# Fitting a minibinder to a TPR protein from Digenea

The site on this target, a TPR_REGION domain-containing protein from Digenea, poses a problem of mixed chemistry. Its helices expose a stretch of hydrophobic side chains bordered by acids and bases. A binder must cover the greasy surface without stranding those charges away from water or a partner.

Target sequence: RAAFYQNRAAAKENQRQYESAIEDCSLALSLTPHYLKALNRRAHLYEKLKKWDECLLDMTACCIFEKFKNADNIVFMDQVLKTIGQLKAQEERSKLLHELPSASFIRNYLR

Starting binder, 67 residues: MKKILAEMKSSSSDDIVKGMKKFLRFLEKFLKSIAKKSSGKLSKKVVKSLKEFFEKLLKKLIKIFKS

Computed backbone of the complex, before any changes:
Amino acid sequence: RAAFYQNRAAAKENQRQYESAIEDCSLALSLTPHYLKALNRRAHLYEKLKKWDECLLDMTACCIFEKFKNADNIVFMDQVLKTIGQLKAQEERSKLLHELPSASFIRNYLR
Amino acid sequence: MKKILAEMKSSSSDDIVKGMKKFLRFLEKFLKSIAKKSSGKLSKKVVKSLKEFFEKLLKKLIKIFKS
Repeated sequence: RAAFYQNRAAAKENQRQYESAIEDCSLALSLTPHYLKALNRRAHLYEKLKKWDECLLDMTACCIFEKFKNADNIVFMDQVLKTIGQLKAQEERSKLLHELPSASFIRNYLR
Repeated sequence: MKKILAEMKSSSSDDIVKGMKKFLRFLEKFLKSIAKKSSGKLSKKVVKSLKEFFEKLLKKLIKIFKS
């Protein structure tokens, strides 16, 4: 029955119903926790929604189950990790600018 | 990180423990690269934030491999 939900997720992904497809992938994984097709699909669905934390979790699990023998998935995992690093750097840079009085003034002035 | 590997050894196959070790080394290299890019307060805060995120991620991975 897990394959049914994984196949339905594929159809929903083709129709760009990404959140509903994620629900079906999650149902498949609840029945078969190590279902590589469902993990792989859910990671790419999370990428479409820019949910990078969830994307990395699923893709890392794929890489570990595949014993790091799938080069495409390793590259994808690395790209997601770099994206998360960039977002955290942007967040921390923004916090530092708010700690400086002149940074807050300059931002408002340029608006 | 040694604590996470010890927990996994008691409950997971050798192949999964080996894969988790590879992932931990990958994370260490990634953190070192961030620390190298810029010295000072920003890079320290980014590394701290990433370490907190990685601890949560590793806990979730353990749950996946235990099921």

The structures and every verdict on binding here come from computation, not from experiment. Each step mutates the baseline, the best design so far, and is compared with it. Mutations carry forward only when a new baseline is announced. Residues belong to the binder unless marked as the target's.

## Step 1

Gly19→Gln + Lys45→Arg leaves the ranking essentially unchanged. Gln19, on helix 2, reaches target Ile64 and Lys67, although Asp15 packs less against that lysine. On helix 3, Arg45 keeps the salt bridge to target Glu99 and adds one to target Glu92, without an evident net benefit.

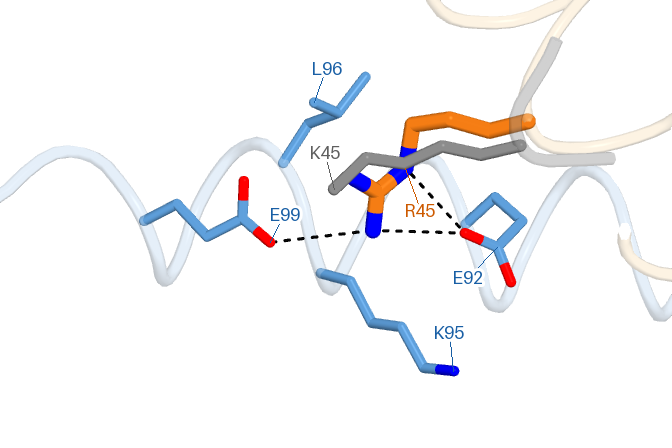
Lys45→Arg near target Glu92, Lys95, Leu96 and Glu99, with the old side chain gray, the new one orange and target residues blue. These views use one predicted model apiece and draw its polar contacts as dashes; the text follows the consensus of the predictions, so the two can differ.

## Step 2

Met20→Phe + Lys45→Arg + Leu61→Lys is predicted to bind far more weakly. Phe20 gains contact with target Ile64, and Arg45 bridges as before. Leu61, on helix 3, covers target Leu57, Thr60 and Ala61, whereas lysine retains only the leucine. A charge probably suits this largely nonpolar patch poorly.

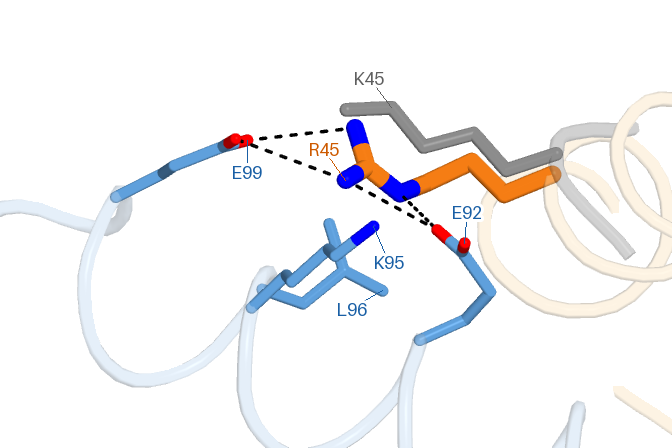
Lys45→Arg beside target Glu92, Lys95, Leu96 and Glu99.

## Step 3

With Leu27→Tyr + Phe65→Ser, the design ranks worse. Tyr27 gives up the leucine's contact with target Leu81. Near the end of helix 3, Ser65 only grazes target His34, abandoning target Ile64 and Phe65. Losing the ring's hydrophobic cover is a plausible cause.

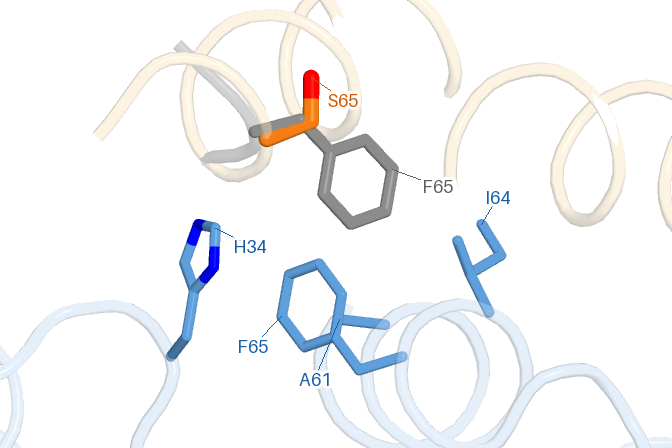
Phe65→Ser with target His34, Ala61, Ile64 and Phe65.

## Step 4

Ile16→Val + Leu61→Phe ranks far worse. The shorter Val16, on helix 2, loses target Phe65 and hardly reaches target Ile64. Phe61 meets the same residues as leucine did, but its bulk may disturb the fit, since binder Ile64 also loses target Phe65.

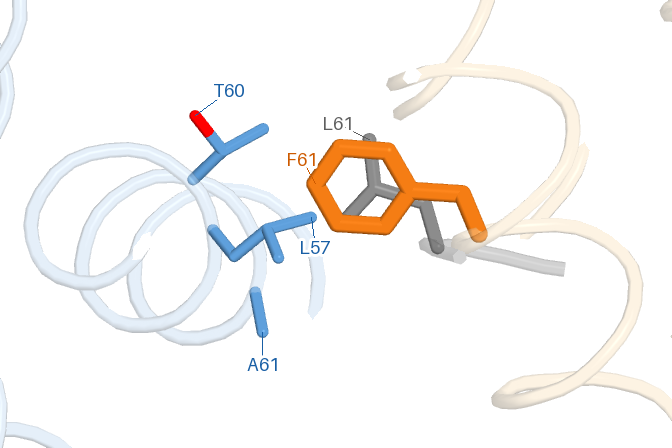
Leu61→Phe against target Leu57, Thr60 and Ala61.

## Step 5

Predicted binding is much weaker with Leu57→Ile + Ile64→Pro. Ile57 still lies against target Leu56 and Leu57. Pro64 forfeits the backbone hydrogen bond to target His34 and the packing with target Leu57 and Phe65. Proline also disrupts helices, making it the likelier cause.

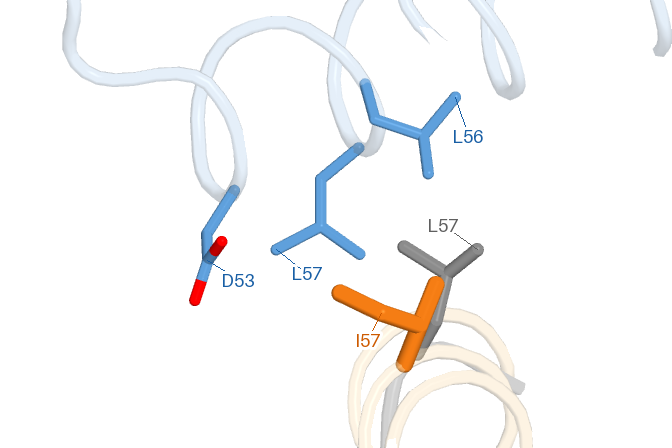
Leu57→Ile with target Asp53, Leu56 and Leu57.

## Step 6

Phe26→Ile + Val46→Leu ranks level with the baseline. Ile26 keeps target Met77 but trades target Asp78 and Leu81 for target Phe68. Leu46 keeps target Ala89 and exchanges target Glu92 for target Lys88. Both side chains remain hydrophobic, and the exchanges may balance out.

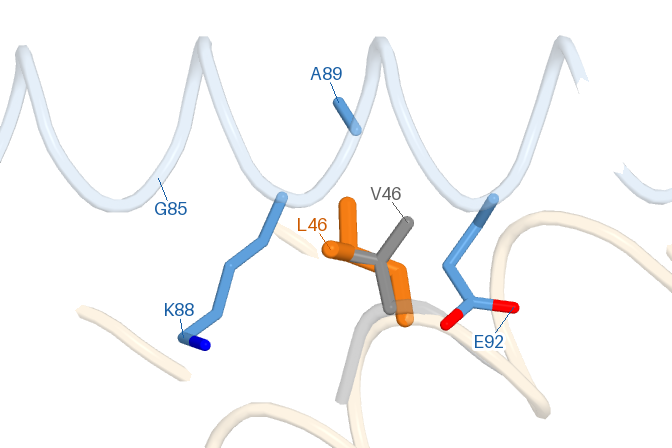
Val46→Leu among target Gly85, Lys88, Ala89 and Glu92.

## Step 7

Ser38→Tyr + Lys45→Arg is predicted to bind more tightly and becomes the baseline. Ser38, in the loop before helix 3, has no lasting partner, whereas tyrosine rests against target Ala89. Arg45 again spans target Glu92 and Glu99. The arginine brought no net gain in step 1, which hints that the ring matters, but neither mutation is tested alone.

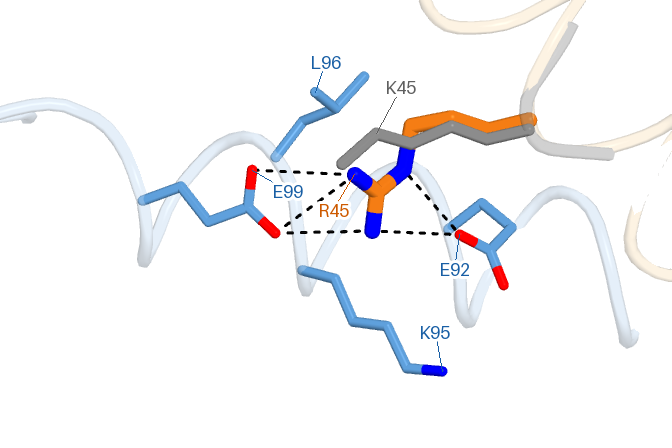
Lys45→Arg alongside target Glu92, Lys95, Leu96 and Glu99.

## Step 8

Phe26→Arg + Tyr38→Leu + Lys60→Trp ranks worse. Arg26 forms a salt bridge with target Asp78 but uncovers target Met77 and Leu81. Leu38 scarcely reaches target Ala89, and Trp60 simply inherits the contact with target Leu57. An exposed ion pair probably cannot repay the lost packing.

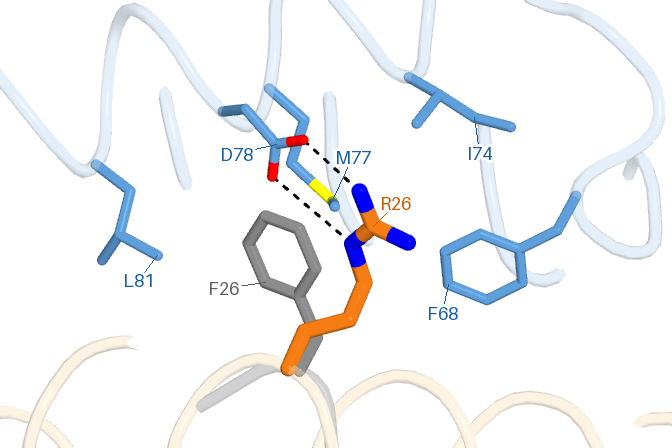
Phe26→Arg with target Phe68, Ile74, Met77, Asp78 and Leu81.

## Step 9

Predicted binding hardly moves with Asp15→Asn + Lys22→Arg + Phe54→Leu. Asn15 still touches target Lys67, without the salt bridge, and Arg22 lies against target Phe68 as lysine did. Leu54 and Leu27 both draw back from target Leu81. These lost interactions appear dispensable here.

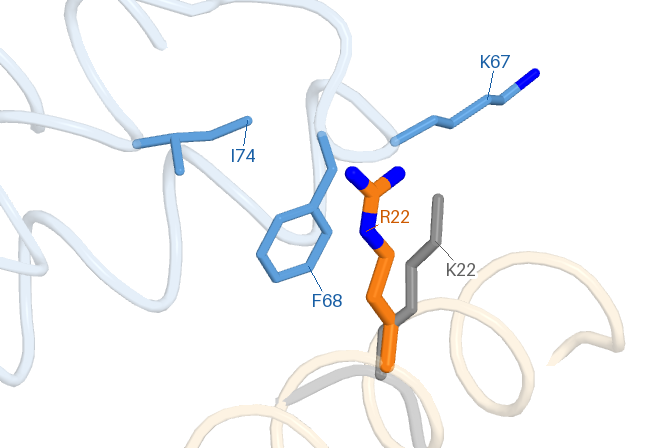
Lys22→Arg near target Lys67, Phe68 and Ile74.

## Step 10

The design carrying Lys60→Ala + Leu61→Ile + Phe65→Leu ranks far worse. Ala60 and Leu65 keep their predecessors' partners, but Ile61 misses target Ala61, and Ile16 loses target Ile64 and Phe65. Even these nonpolar replacements seem to upset the close fit where helices 2 and 3 meet the target.

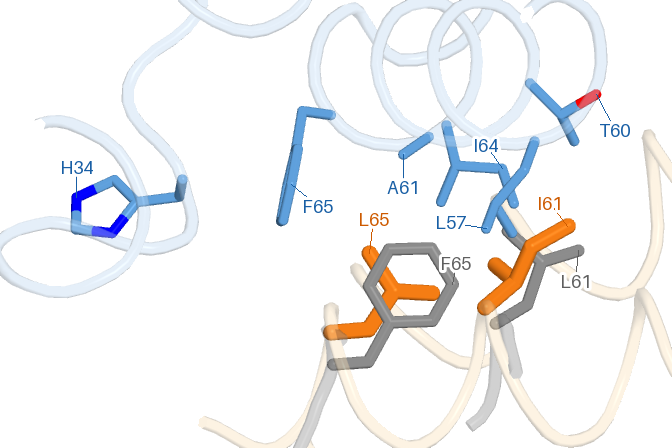
Leu61→Ile + Phe65→Leu with target His34, Leu57, Thr60, Ala61, Ile64 and Phe65.

## Step 11

Phe30→Val + Leu61→Thr is expected to bind far more weakly. Val30, on helix 2, holds target Leu81 but loses target Lys82. Thr61 only skims the patch that leucine fills, and Ile16 again lets go of target Ile64 and Phe65. Both replacements are smaller and probably leave gaps.

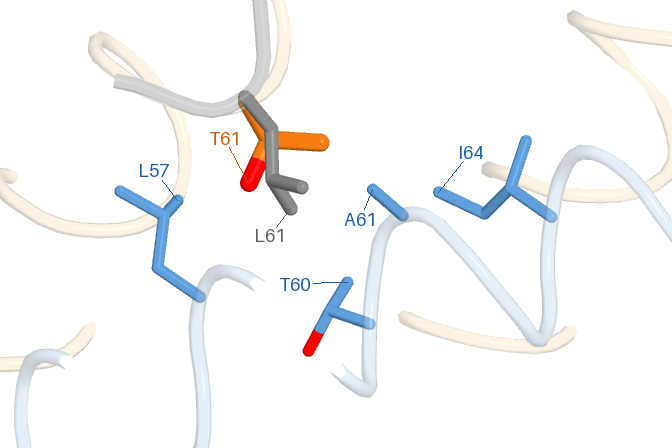
Leu61→Thr facing target Leu57, Thr60, Ala61 and Ile64.

## Step 12

Gly19→Gln + Glu28→Asp makes no appreciable difference to the ranking. Gln19 contacts target Ile64, Lys67 and Phe68, but Ile16 loses target Ile64, perhaps cancelling the gain. Position 28 stays off the interface with either acid.

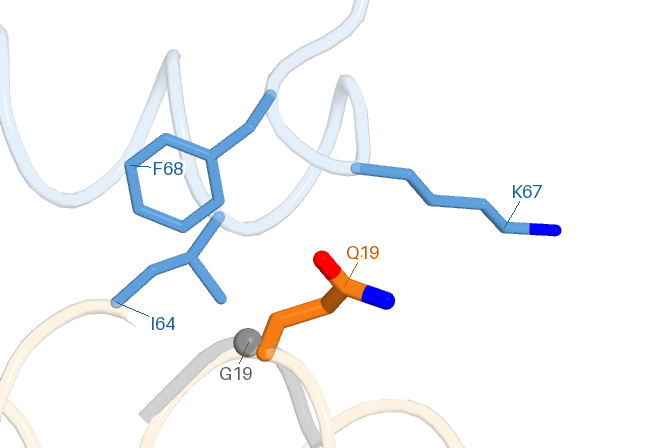
Gly19→Gln with target Ile64, Lys67 and Phe68.

## Step 13

Ser12→Leu + Gly19→Asn + Leu27→Lys ranks better and is carried forward as the baseline. Asn19 nestles against target Ile64, Lys67 and Phe68, where glycine offers almost nothing, and Ser67 gains a backbone hydrogen bond to target His34. Leu12, in a loop, makes no lasting contact, and Lys27 relinquishes target Leu81. The compact amide may fill its space well, though the credit cannot be divided.

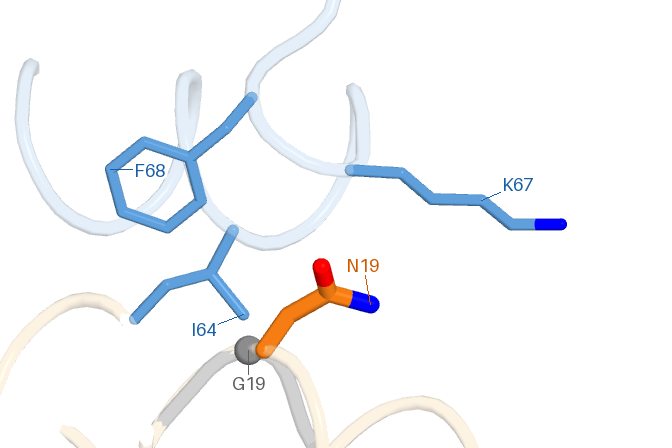
Gly19→Asn beside target Ile64, Lys67 and Phe68.

## Step 14

Asn19→Phe + Met20→Gln + Tyr38→Asp ranks far worse. The binder shifts on the target, with Phe19 reaching target Thr60 and Met77 while Ile16 loses its hydrophobic partners. Gln20 leaves target Ile64, and Asp38 swaps packing against target Ala89 for a salt bridge to target Arg93. The ring at 19 may be too large for the original placement.

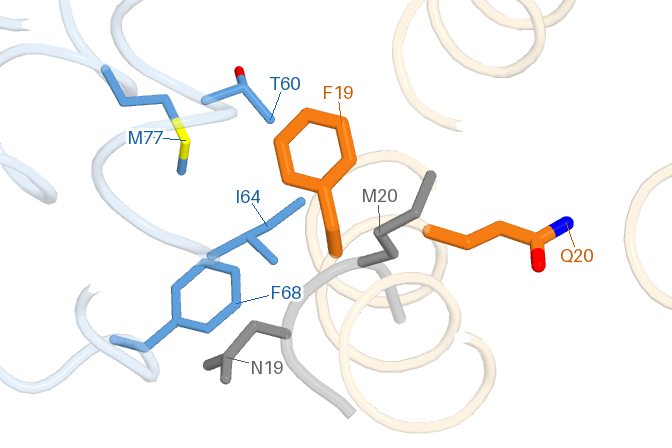
Asn19→Phe + Met20→Gln with target Thr60, Ile64, Phe68 and Met77, the old binder overlaid on the new pose.

## Step 15

Much weaker binding is predicted for Ile16→Ser + Leu57→Val + Leu61→Phe. Ser16 releases target Ile64 and Phe65, and Val57 no longer reaches target Leu56. Phe61 keeps leucine's partners, as in step 4. Because both steps also shrink position 16, the ring's own effect remains unresolved.

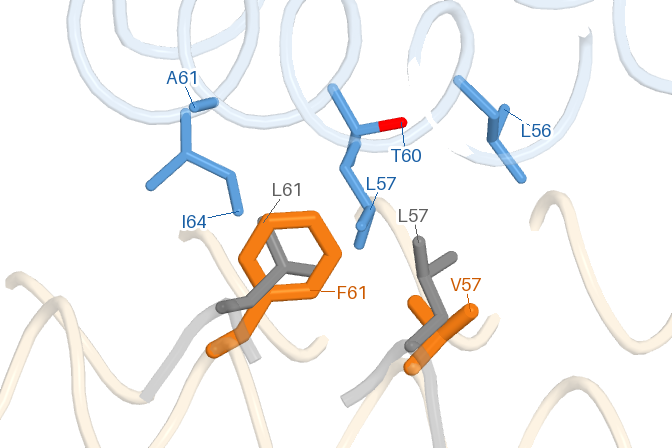
Leu61→Phe + Leu57→Val with target Leu56, Leu57, Thr60, Ala61 and Ile64.

## Step 16

Phe30→Arg + Leu61→Thr ranks worse. Arg30 pairs with target Asp78, but loses target Leu81 and brings its positive charge close to target Lys82. Thr61 again makes only glancing contact. Thinner hydrophobic cover and charge repulsion could both contribute.

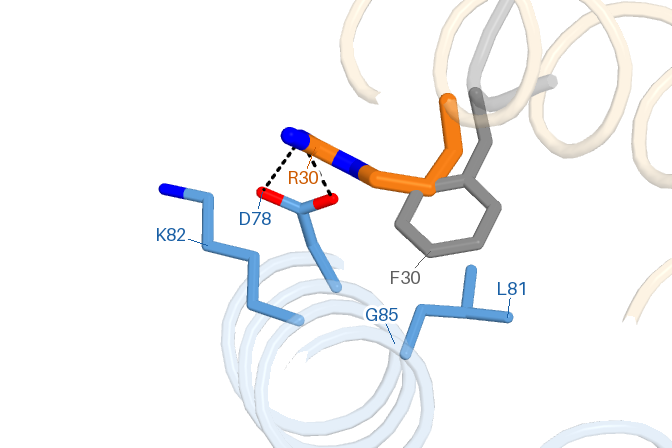
Phe30→Arg among target Asp78, Leu81, Lys82 and Gly85.

## Step 17

Lys22→Ala + Phe54→Ile is predicted to bind about as well as the baseline. Even alanine at 22 touches target Phe68, while Ile54 leaves target Leu81 altogether. Together with step 9, this suggests that neither original side chain is essential.

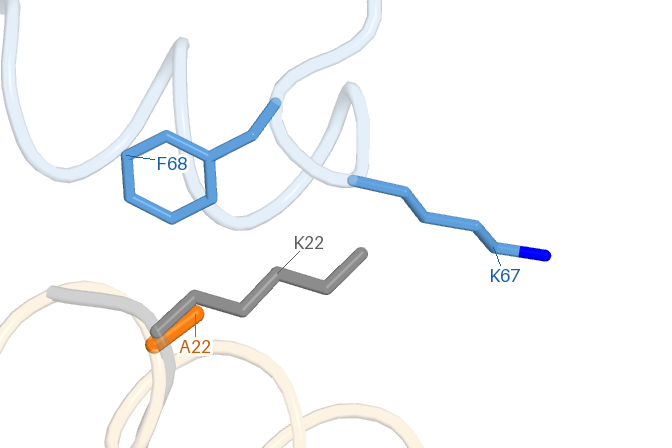
Lys22→Ala near target Lys67 and Phe68.

## Step 18

Phe53→Leu + Leu57→Tyr is predicted to bind more weakly. Phe53, midway along helix 3, lies among target Asp53, Leu56, Ile84 and Lys88, a hollow that leucine only brushes. Tyr57 keeps target Leu56 but loses target Leu57. Both changes plausibly loosen the central packing.

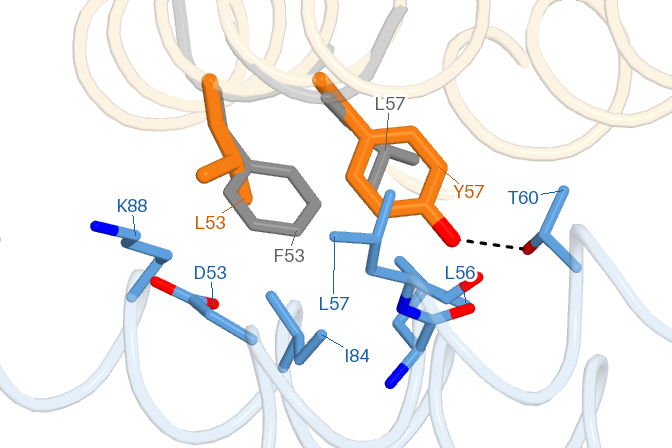
Leu57→Tyr + Phe53→Leu with target Asp53, Leu56, Leu57, Thr60, Ile84 and Lys88.

## Step 19

Leu42→Ile + Phe53→Tyr leaves the rank much the same. Ile42 keeps target Arg93 and Leu96 but loses target Glu92. Tyr53 preserves the ring's packing and hydrogen-bonds to target Asp53, a gain that may be offset by the cost of taking polar groups out of water.

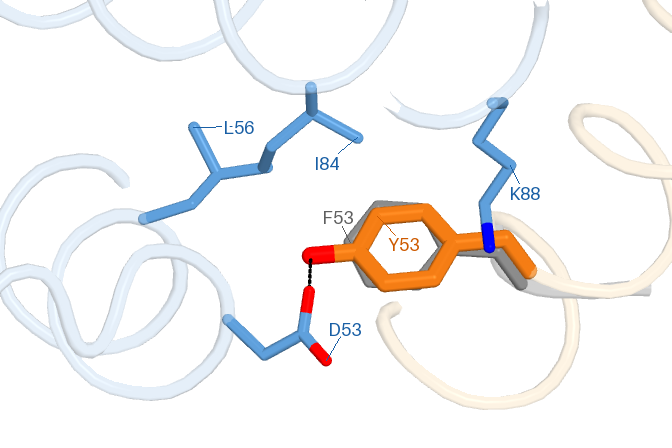
Phe53→Tyr with target Asp53, Leu56, Ile84 and Lys88.

## What this target wants from a binder

The best design is that of step 13, carrying Ser12→Leu + Gly19→Asn + Leu27→Lys + Ser38→Tyr + Lys45→Arg. It ranks far better than the start, and its interface is predicted with confidence.

Final binder: MKKILAEMKSSLSDDIVKNMKKFLRFKEKFLKSIAKKYSGKLSKRVVKSLKEFFEKLLKKLIKIFKS

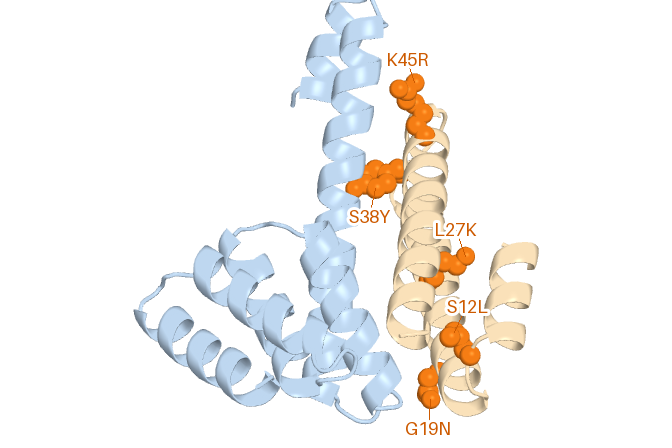
The final complex, with the target pale blue, the binder pale orange and side chains that differ from the start as orange spheres.

The predictions favor closely fitted hydrophobic side chains over the target surface running from Leu56 to Phe65. The binder supplies Ile16, Leu57, Leu61, Ile64 and Phe65 there. Every design that replaces any of them ranks worse, with the evidence most repeated for Leu61, although other mutations always accompany the change.

Nearby, the models favor an aromatic ring at 53 and nonpolar side chains at 26 and 30, facing the target's Met77 and Leu81. At the edges, the best design has a compact amide at 19, tyrosine at 38 against target Ala89, and arginine at 45 between target Glu92 and Glu99. Positions 15, 22 and 54 appear more forgiving.

The computed results argue against shrinking the central side chains, putting a charge at 61 or a proline at 64, crowding position 19, and trading hydrophobic packing for a salt bridge.